Side-chain substitutions in a minibinder for a Holophagaceae carrier domain

The target is a carrier domain-containing protein from Holophagaceae, with the sequence: MDVFYQKLREILECEDVRRDSDIGDFENWDSLGVLTILAMIDSEYKVALSSEEFLTVRRVGDLEDLLRAKLGR

The starting binder has 86 residues: DELSEEESREELKEAFESILKEARRIRKSIEKSGNPEKFEKFEEALQEFLEVFIKFVSSDDPDDEDAIAEFKEAIEKFAEFLKELQ

Here is the predicted structure of the unmutated complex.
Amino acid sequence: MDVFYQKLREILECEDVRRDSDIGDFENWDSLGVLTILAMIDSEYKVALSSEEFLTVRRVGDLEDLLRAKLGR
Amino acid sequence: DELSEEESREELKEAFESILKEARRIRKSIEKSGNPEKFEKFEEALQEFLEVFIKFVSSDDPDDEDAIAEFKEAIEKFAEFLKELQ
């Protein structure tokens, strides 16, 4: 999961991206950022998140947990 | 032989990545111009595009021709929109 956080820091242009970070604190968590994040996940992990699943994300850790579940943790 | 549906999805993903790079350049240009109305229109178009993208990647059926066509149309519409903003 280090690559996941590394890519997120690049996309969000923020060094302080932690599991407990609130997505509402990131300026780049806008439409372009979300699209870029979902594209990164599809590209790196071949994982597709549904709209319903993505709407459950409030913190970065929530997204990590969804990804781990799709990868068969 | 026509493109397989899997090959079409890959071509669409390449077009998608290209349009994202262009979108980042256009967003920076809008920020420098200081035109908030253009920025709001840009964000609105991205939200529509995001919804179509989520449908596309959420499809478990690689033969879903409707999802492929909808995503392709969204890419073309967004690309035309970006040209008009320049």
């Amino acid at each position: 999961m280090d690559v996941f956080y590394q890519k997120l820091r690049e996309i969000l242009e923020c060094e302080d991206v932690r599991r407990d970070s609130d997505i509402g604190d990131f300026e780049n968590w806008d439409s372009l950022g979300v699209l870029t994040i979902l594209a990164m996940i599809d590209s790196e992990y071949k994982v597709a998140l549904s709209s319903e699943e993505f709407l459950t994300v409030r913190r970065v850790g929530d997204l990590e947990d969804l990804l781990r579940a799709k990868l068969g943790r | 032989d026509e493109l397989s549906e899997e090959e079409s999805r890959e071509e669409l993903k390449e077009a998608f990545e290209s349009i994202l790079k262009e979108a980042r350049r256009i967003r920076k240009s809008i920020e420098k111009s200081g035109n908030p109305e253009k920025f709001e229109k840009f964000e609105e178009a991205l939200q529509e595009f995001l919804e179509v993208f989520i449908k596309f990647v959420s499809s478990d059926d690689p033969d879903d021709e409707d999802a492929i066509a909808e995503f392709k149309e969204a890419i073309e519409k967004f690309a035309e929109f970006l040209k008009e903003l320049q």

The site centres on a target helix that presents Leu32, Val34, Leu35, Leu38 and Ala39, flanked by the acidic Asp30 and Asp42. The binder's first two helices cover the nonpolar residues and form salt bridges with the acids. All structures and effects on binding described here come from prediction, not from laboratory measurement. Each design is built on and compared with the template, the best design up to that point, and substitutions always refer to the binder.

Design 1. The substitution p.Glu43Ser removes a negative charge in helix 2 that lies close to the target's Asp30. The prediction flags a possible loss of affinity, and the template stands. The variant cannot be placed on the target with confidence. Relieving a like-charge pairing might seem helpful, and the contacts do not explain the result.

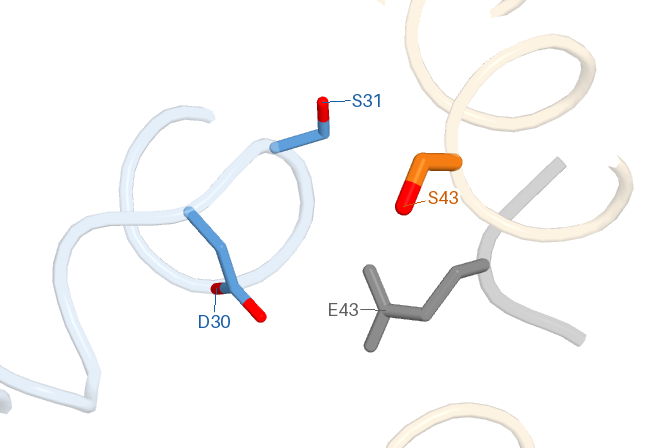
The substitution p.Glu43Ser beside target Asp30 and Ser31, with the old side chain in gray, the new one in orange and target residues in blue. Here and below, any dashes link polar atoms that lie close in one sampled model; the description keeps to bonds found in a majority of the models.

Design 2. The same glutamate near target Asp30 loses its side chain entirely in p.Glu43Gly. With this substitution, the binder likely ranks below the template, and again no reliable binding mode emerges. Serine and glycine both favor helices less than glutamate does, so the cost may lie in the stability of helix 2.

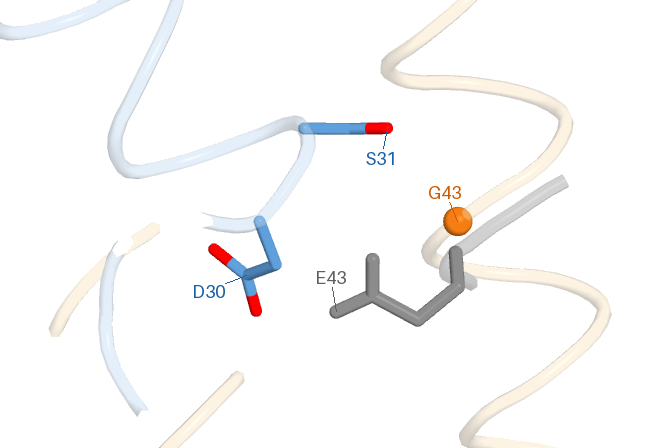
Position 43 with p.Glu43Gly, near target Asp30 and Ser31.

Design 3. In helix 2, p.Leu46Ile replaces a leucine resting against target Ser31 and Leu32. Following the substitution, the modelled complex shows improved binding, and this design becomes the template. Ile46 keeps the same partners, while binder Arg24 gains a salt bridge to target Asp30 and a hydrogen bond to the Asn28 backbone. Binder Lys13 also nears the like-charged target Lys46. Isoleucine's branching may seat the helices better at unchanged side-chain volume.

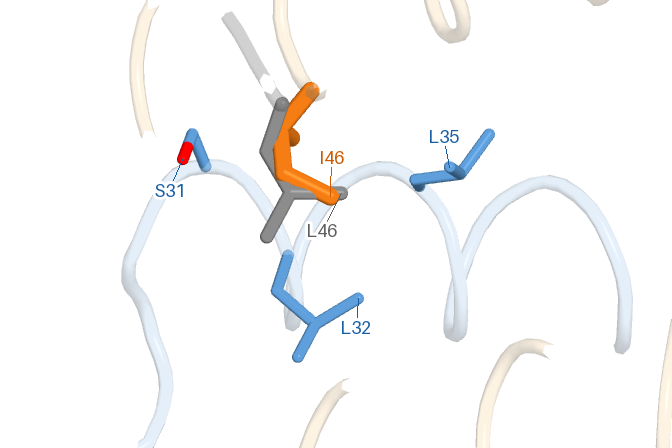
The substitution p.Leu46Ile facing target Ser31, Leu32 and Leu35.

Design 4. This design combines p.Asp1Ser, p.Glu31Lys, p.Phe53Tyr and p.Ile54Phe. Binder Asp1 has no lasting target contact, and Glu31 in helix 1 sits near the target's Glu27. In helix 2, Phe53 covers target Leu35, Leu38 and Ala39, while Ile54 meets only Leu38. Together the substitutions are predicted to strengthen binding, and all pass into the template. Lys31 turns repulsion into a salt bridge with Glu27, and the new Phe54 extends beyond Leu38 to target Ser50, Ser51 and Phe54. Tyr53 gives up Ala39, Ser1 stays clear, and Arg24 trades target Asn28 and Asp30 for Thr36. Charge matching and wider coverage are both plausible causes, but neither is isolated.

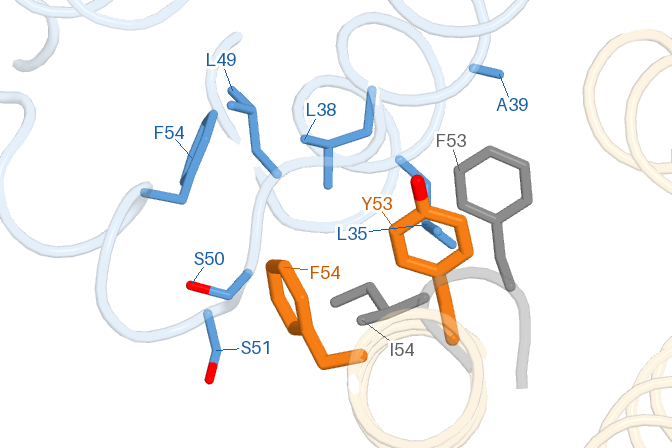
The substitutions p.Phe53Tyr and p.Ile54Phe with target Leu35, Leu38, Ala39 and Leu49 to Ser51, as well as the target's Phe54.

Design 5. The substitution p.Phe54Met removes the binder ring lying against target Leu38, Ser50, Ser51 and Phe54. For computed binding it is harmful, and the template is retained. Methionine keeps these partners except the target's phenylalanine. Elsewhere, binder Glu43 gains a hydrogen bond to target Ser31 and Arg24 leaves Thr36. A broad, rigid ring probably fills this patch better than a flexible chain.

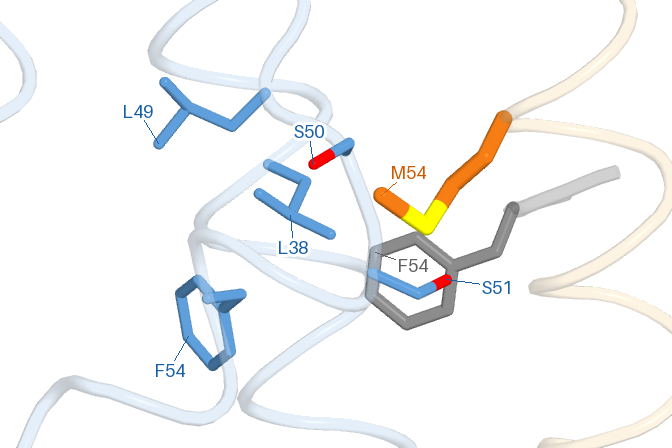
The substitution p.Phe54Met beside the target's Leu38, Leu49, Ser50, Ser51 and Phe54.

Design 6. The substitutions p.Ala23Val, p.Phe42Leu, p.Phe49Tyr and p.Leu50Thr alter the nonpolar face. Binder Ala23 and Phe42 touch target Leu32, Phe49 touches Leu35, and Leu50 spans Ser31, Val34 and Leu35. The prediction flags a possible large loss of affinity, and the set is discarded. Val23 still reaches Leu32, but Leu42 and Tyr49 lose steady contact, and Thr50 retains only Leu35. Thinner, more polar cover over the target's leucines is the likely cause, although no single substitution can be blamed.

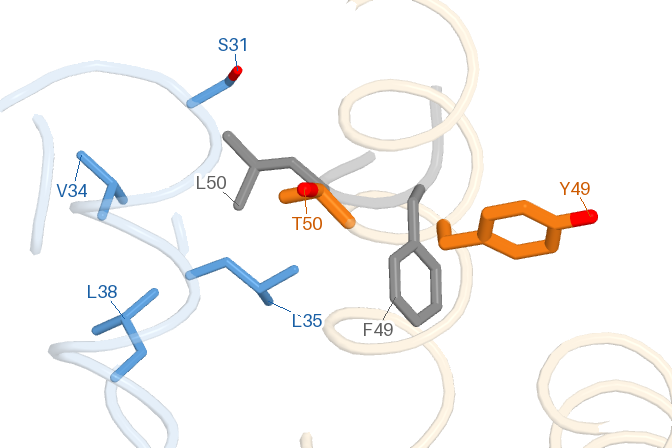
The substitutions p.Leu50Thr and p.Phe49Tyr opposite target Ser31, Val34, Leu35 and Leu38.

Design 7. In helix 1, p.Glu17Leu replaces a glutamate that only grazes target Ala39 and Ser43. With it, the binder likely ranks alongside the template, which stays in place. Leu17 settles against Ala39, and binder Arg24 shifts from target Thr36 to a salt bridge with Glu13. A nonpolar contact at this rim position apparently adds little.

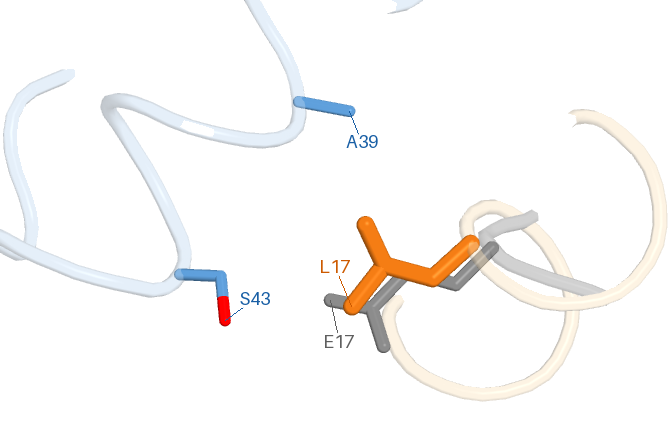
The substitution p.Glu17Leu near target Ala39 and Ser43.

Design 8. Here p.Lys13His, p.Ala23Val, p.Arg27Leu and p.Leu50Ile are combined. Binder Lys13 lies against target Ser43 and near Lys46, Ala23 and Arg27 touch Leu32, Arg27 also pairs with Asp30, and Leu50 covers Ser31, Val34 and Leu35. Following these substitutions, the modelled complex shows greatly impaired binding, and none is kept. His13 forms a hydrogen bond to target Asp42, but Leu27 forfeits the salt bridge, Ile50 loses Val34, and Val23 hardly reaches Leu32. Any of these may contribute. Like design 6, this one alters both Ala23 and Leu50, which casts suspicion on them without separating their effects.

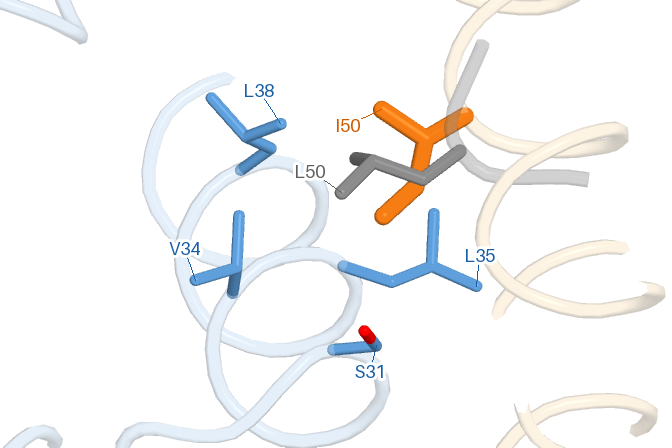
The substitution p.Leu50Ile facing target Ser31, Val34, Leu35 and Leu38.

Design 9. The substitution p.Arg27Lys changes the helix 1 residue that pairs with target Asp30 and leans on Leu32. It is predicted to strengthen binding and enters the template. Lysine preserves both interactions. Binder Arg24 meanwhile leaves target Leu32 and Thr36 for a salt bridge with Glu13 and a hydrogen bond to the Glu10 backbone. The slimmer cation may fit better beside Asp30, though its own contacts do not account for the gain.

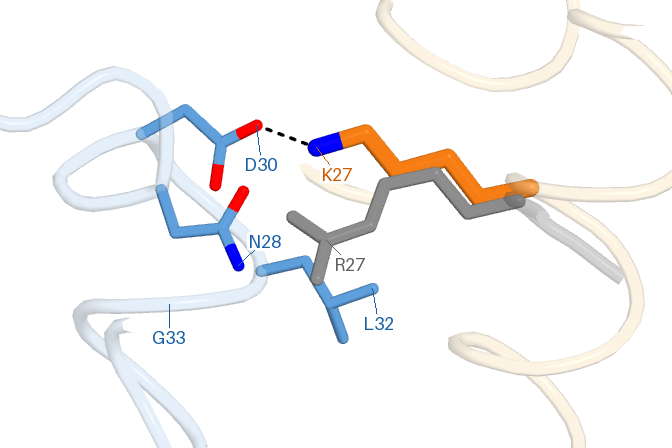
The substitution p.Arg27Lys with target Asn28, Asp30, Leu32 and Gly33.

Design 10. This design carries p.Asn35Asp, p.Ile46Val, p.Phe54Met and p.Ala69Lys. Binder Asn35, in a loop, and Ala69, in helix 3, have no persistent target contact. Ile46 now touches target Ser31, Leu32 and Leu35, and Phe54 touches Leu38, Ser50 and Ser51. For predicted binding the combination is harmful, and the template is unchanged. Asp35 and Lys69 stay clear of the target, the shorter Val46 loses Leu35, and Met54 keeps the ring's partners. Methionine is unfavorable alone in design 5, so it may explain this loss without help from valine.

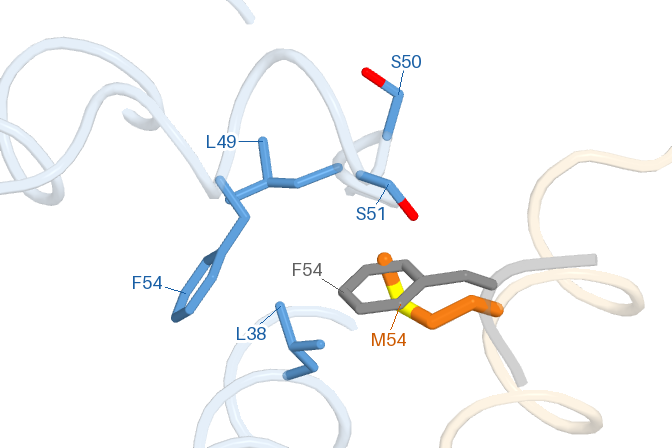
The substitution p.Phe54Met among the target's Leu38, Leu49, Ser50, Ser51 and Phe54.

Design 11. The substitution p.Phe16Tyr adds a hydroxyl to a helix 1 ring that covers target Leu35 and Ala39. The prediction flags a possible loss of affinity, so phenylalanine stays. Tyr16 forms a hydrogen bond to target Asp42 and keeps Ala39 but leaves Leu35. The polar bond seemingly fails to repay the lost nonpolar contact.

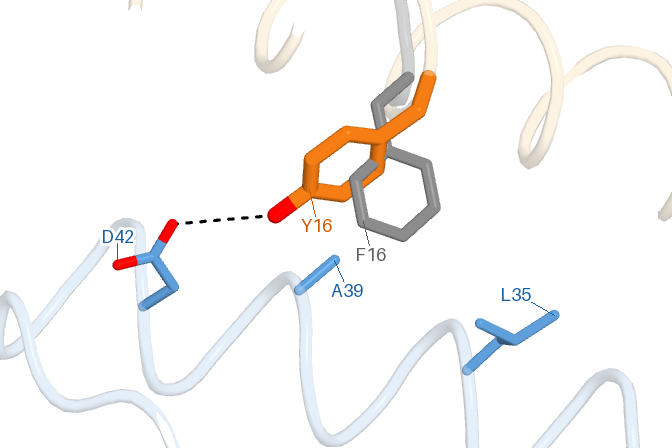
The substitution p.Phe16Tyr beside target Leu35, Ala39 and Asp42.

Design 12. In helix 1, p.Leu20Gly removes another side chain in contact with target Leu35. With it, the binder likely ranks far below the template. Gly20 merely brushes target Thr36, and binder Arg24 loses its links to Glu10 and Glu13. Glycine probably leaves a cavity over Leu35 and may also loosen the helix.

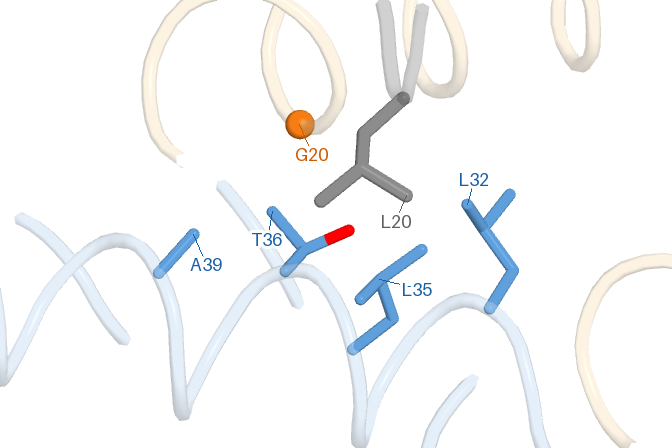
The substitution p.Leu20Gly opposite target Leu32, Leu35, Thr36 and Ala39.

Design 13. In helix 2, p.Phe49Leu exchanges a ring touching target Leu35 for a branched chain. Following the substitution, the modelled complex shows essentially unchanged binding, and the template keeps phenylalanine. Leu49 still meets Leu35, suggesting that this position needs a nonpolar contact but not an aromatic one.

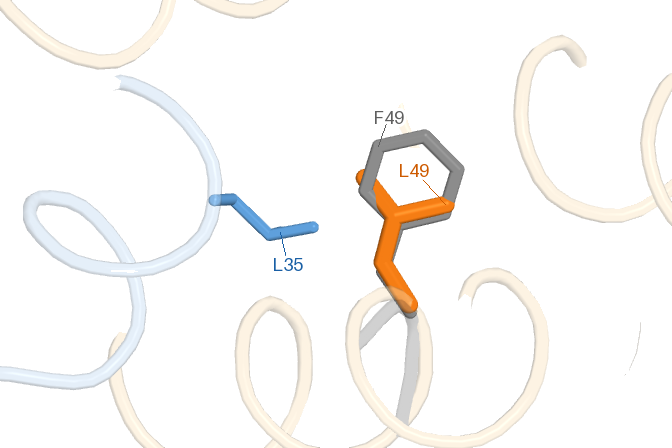
The substitution p.Phe49Leu next to target Leu35.

Design 14. The substitution p.Ile46Tyr enlarges the residue facing target Ser31, Leu32 and Leu35. It is predicted to weaken binding greatly and is not adopted. Tyr46 keeps the leucines but loses Ser31, while binder Arg24 moves toward target Leu32. The ring is probably too bulky for a space that accommodates leucine and suits isoleucine.

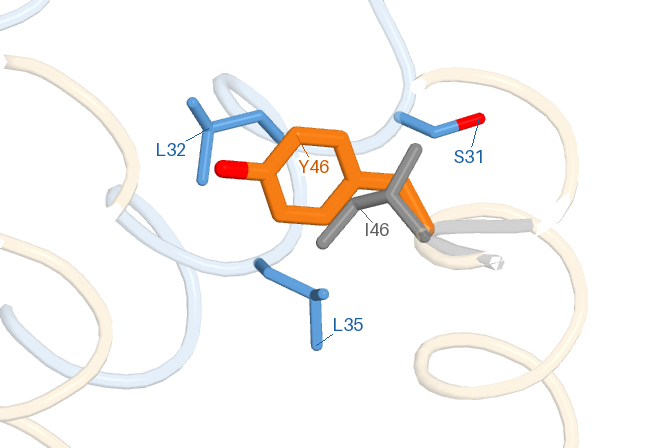
The substitution p.Ile46Tyr against target Ser31, Leu32 and Leu35.

Design 15. In helix 1, p.Arg24Asn replaces the arginine that engages target Glu13 and the Glu10 backbone. For computed binding it is about inconsequential, and arginine remains. Asn24 instead touches target Leu32 and forms a hydrogen bond to Thr36, while binder Ile46 loses Leu35. The new contacts may offset the old, or Arg24's shifting partnerships may matter little, which cautions against crediting them for earlier gains.

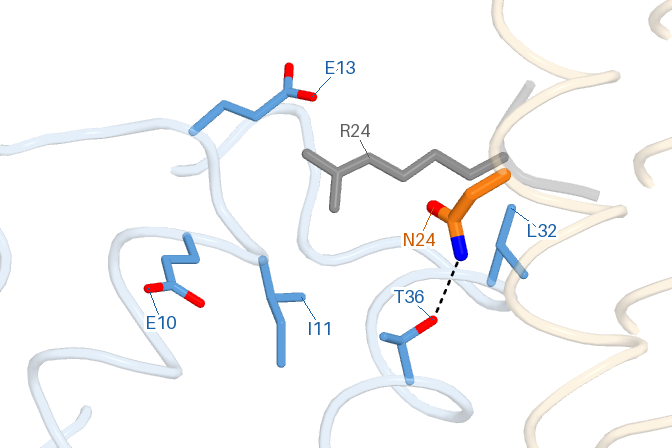
The substitution p.Arg24Asn with target Glu10, Ile11, Glu13, Leu32 and Thr36.

Design 16. The substitutions p.Glu17Asp, p.Leu20Trp, p.Lys27Ile and p.Lys28Glu all fall in helix 1. In the template, Glu17 forms a hydrogen bond to target Ser43, Leu20 touches Leu35, Lys27 engages Asp30 and Leu32, and Lys28 pairs with Glu13. The prediction flags a possible large loss of affinity, and the template stands. The binder's placement is too uncertain to assign contacts. Crowding by tryptophan and the loss of positive charge opposite acidic residues are plausible but inseparable causes.

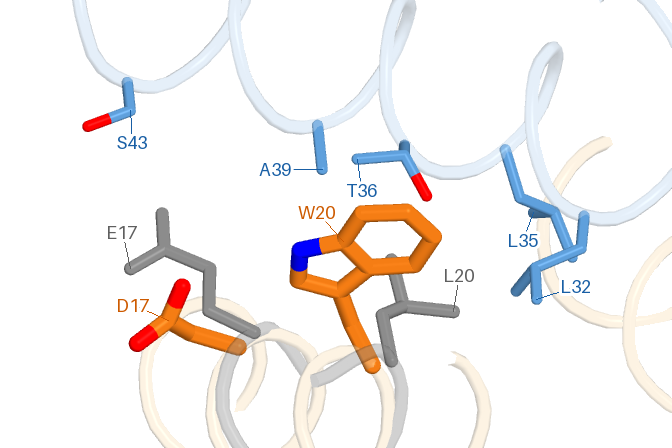
The substitutions p.Leu20Trp and p.Glu17Asp, overlaid on the template's pose, with target Leu32, Leu35, Thr36, Ala39 and Ser43.

The best overall is design 9, which carries p.Asp1Ser, p.Arg27Lys, p.Glu31Lys, p.Leu46Ile, p.Phe53Tyr and p.Ile54Phe. It is predicted to bind far better than the starting binder, with a confidently modelled interface.

Its sequence is: SELSEEESREELKEAFESILKEARRIKKSIKKSGNPEKFEKFEEAIQEFLEVYFKFVSSDDPDDEDAIAEFKEAIEKFAEFLKELQ

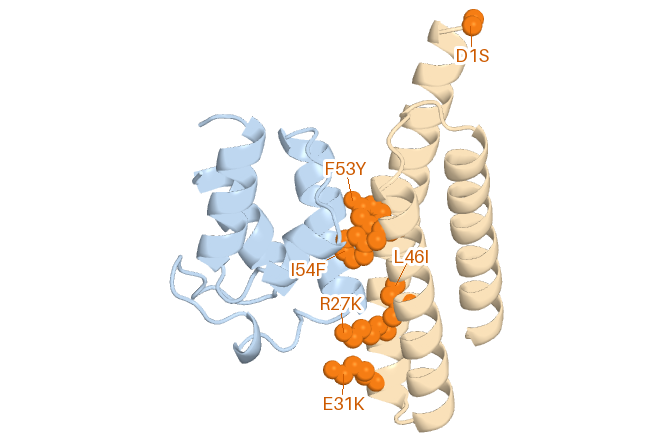
The whole final complex, with the target in pale blue, the binder in pale orange and side chains that differ from the start as orange spheres.

The predictions favor close nonpolar cover of target Leu32, Leu35 and Leu38. On the binder, this means phenylalanine at 16, leucine at 20, isoleucine at 46, phenylalanine or leucine at 49, and phenylalanine over methionine at 54. Ala23, Phe42, Leu50 and Tyr53 complete that surface, although they are tested only in combinations. Around it, the predictions favor positive charge facing the target's acids, with Lys27 at Asp30 and, on less direct evidence, Lys13 at Asp42, Lys28 at Glu13 and Lys31 at Glu27. Binder positions 17 and 24 appear more tolerant. The predictions argue against tyrosine at 16 or 46, glycine at 20, and serine or glycine in place of Glu43, despite its like-charged neighbor on the target.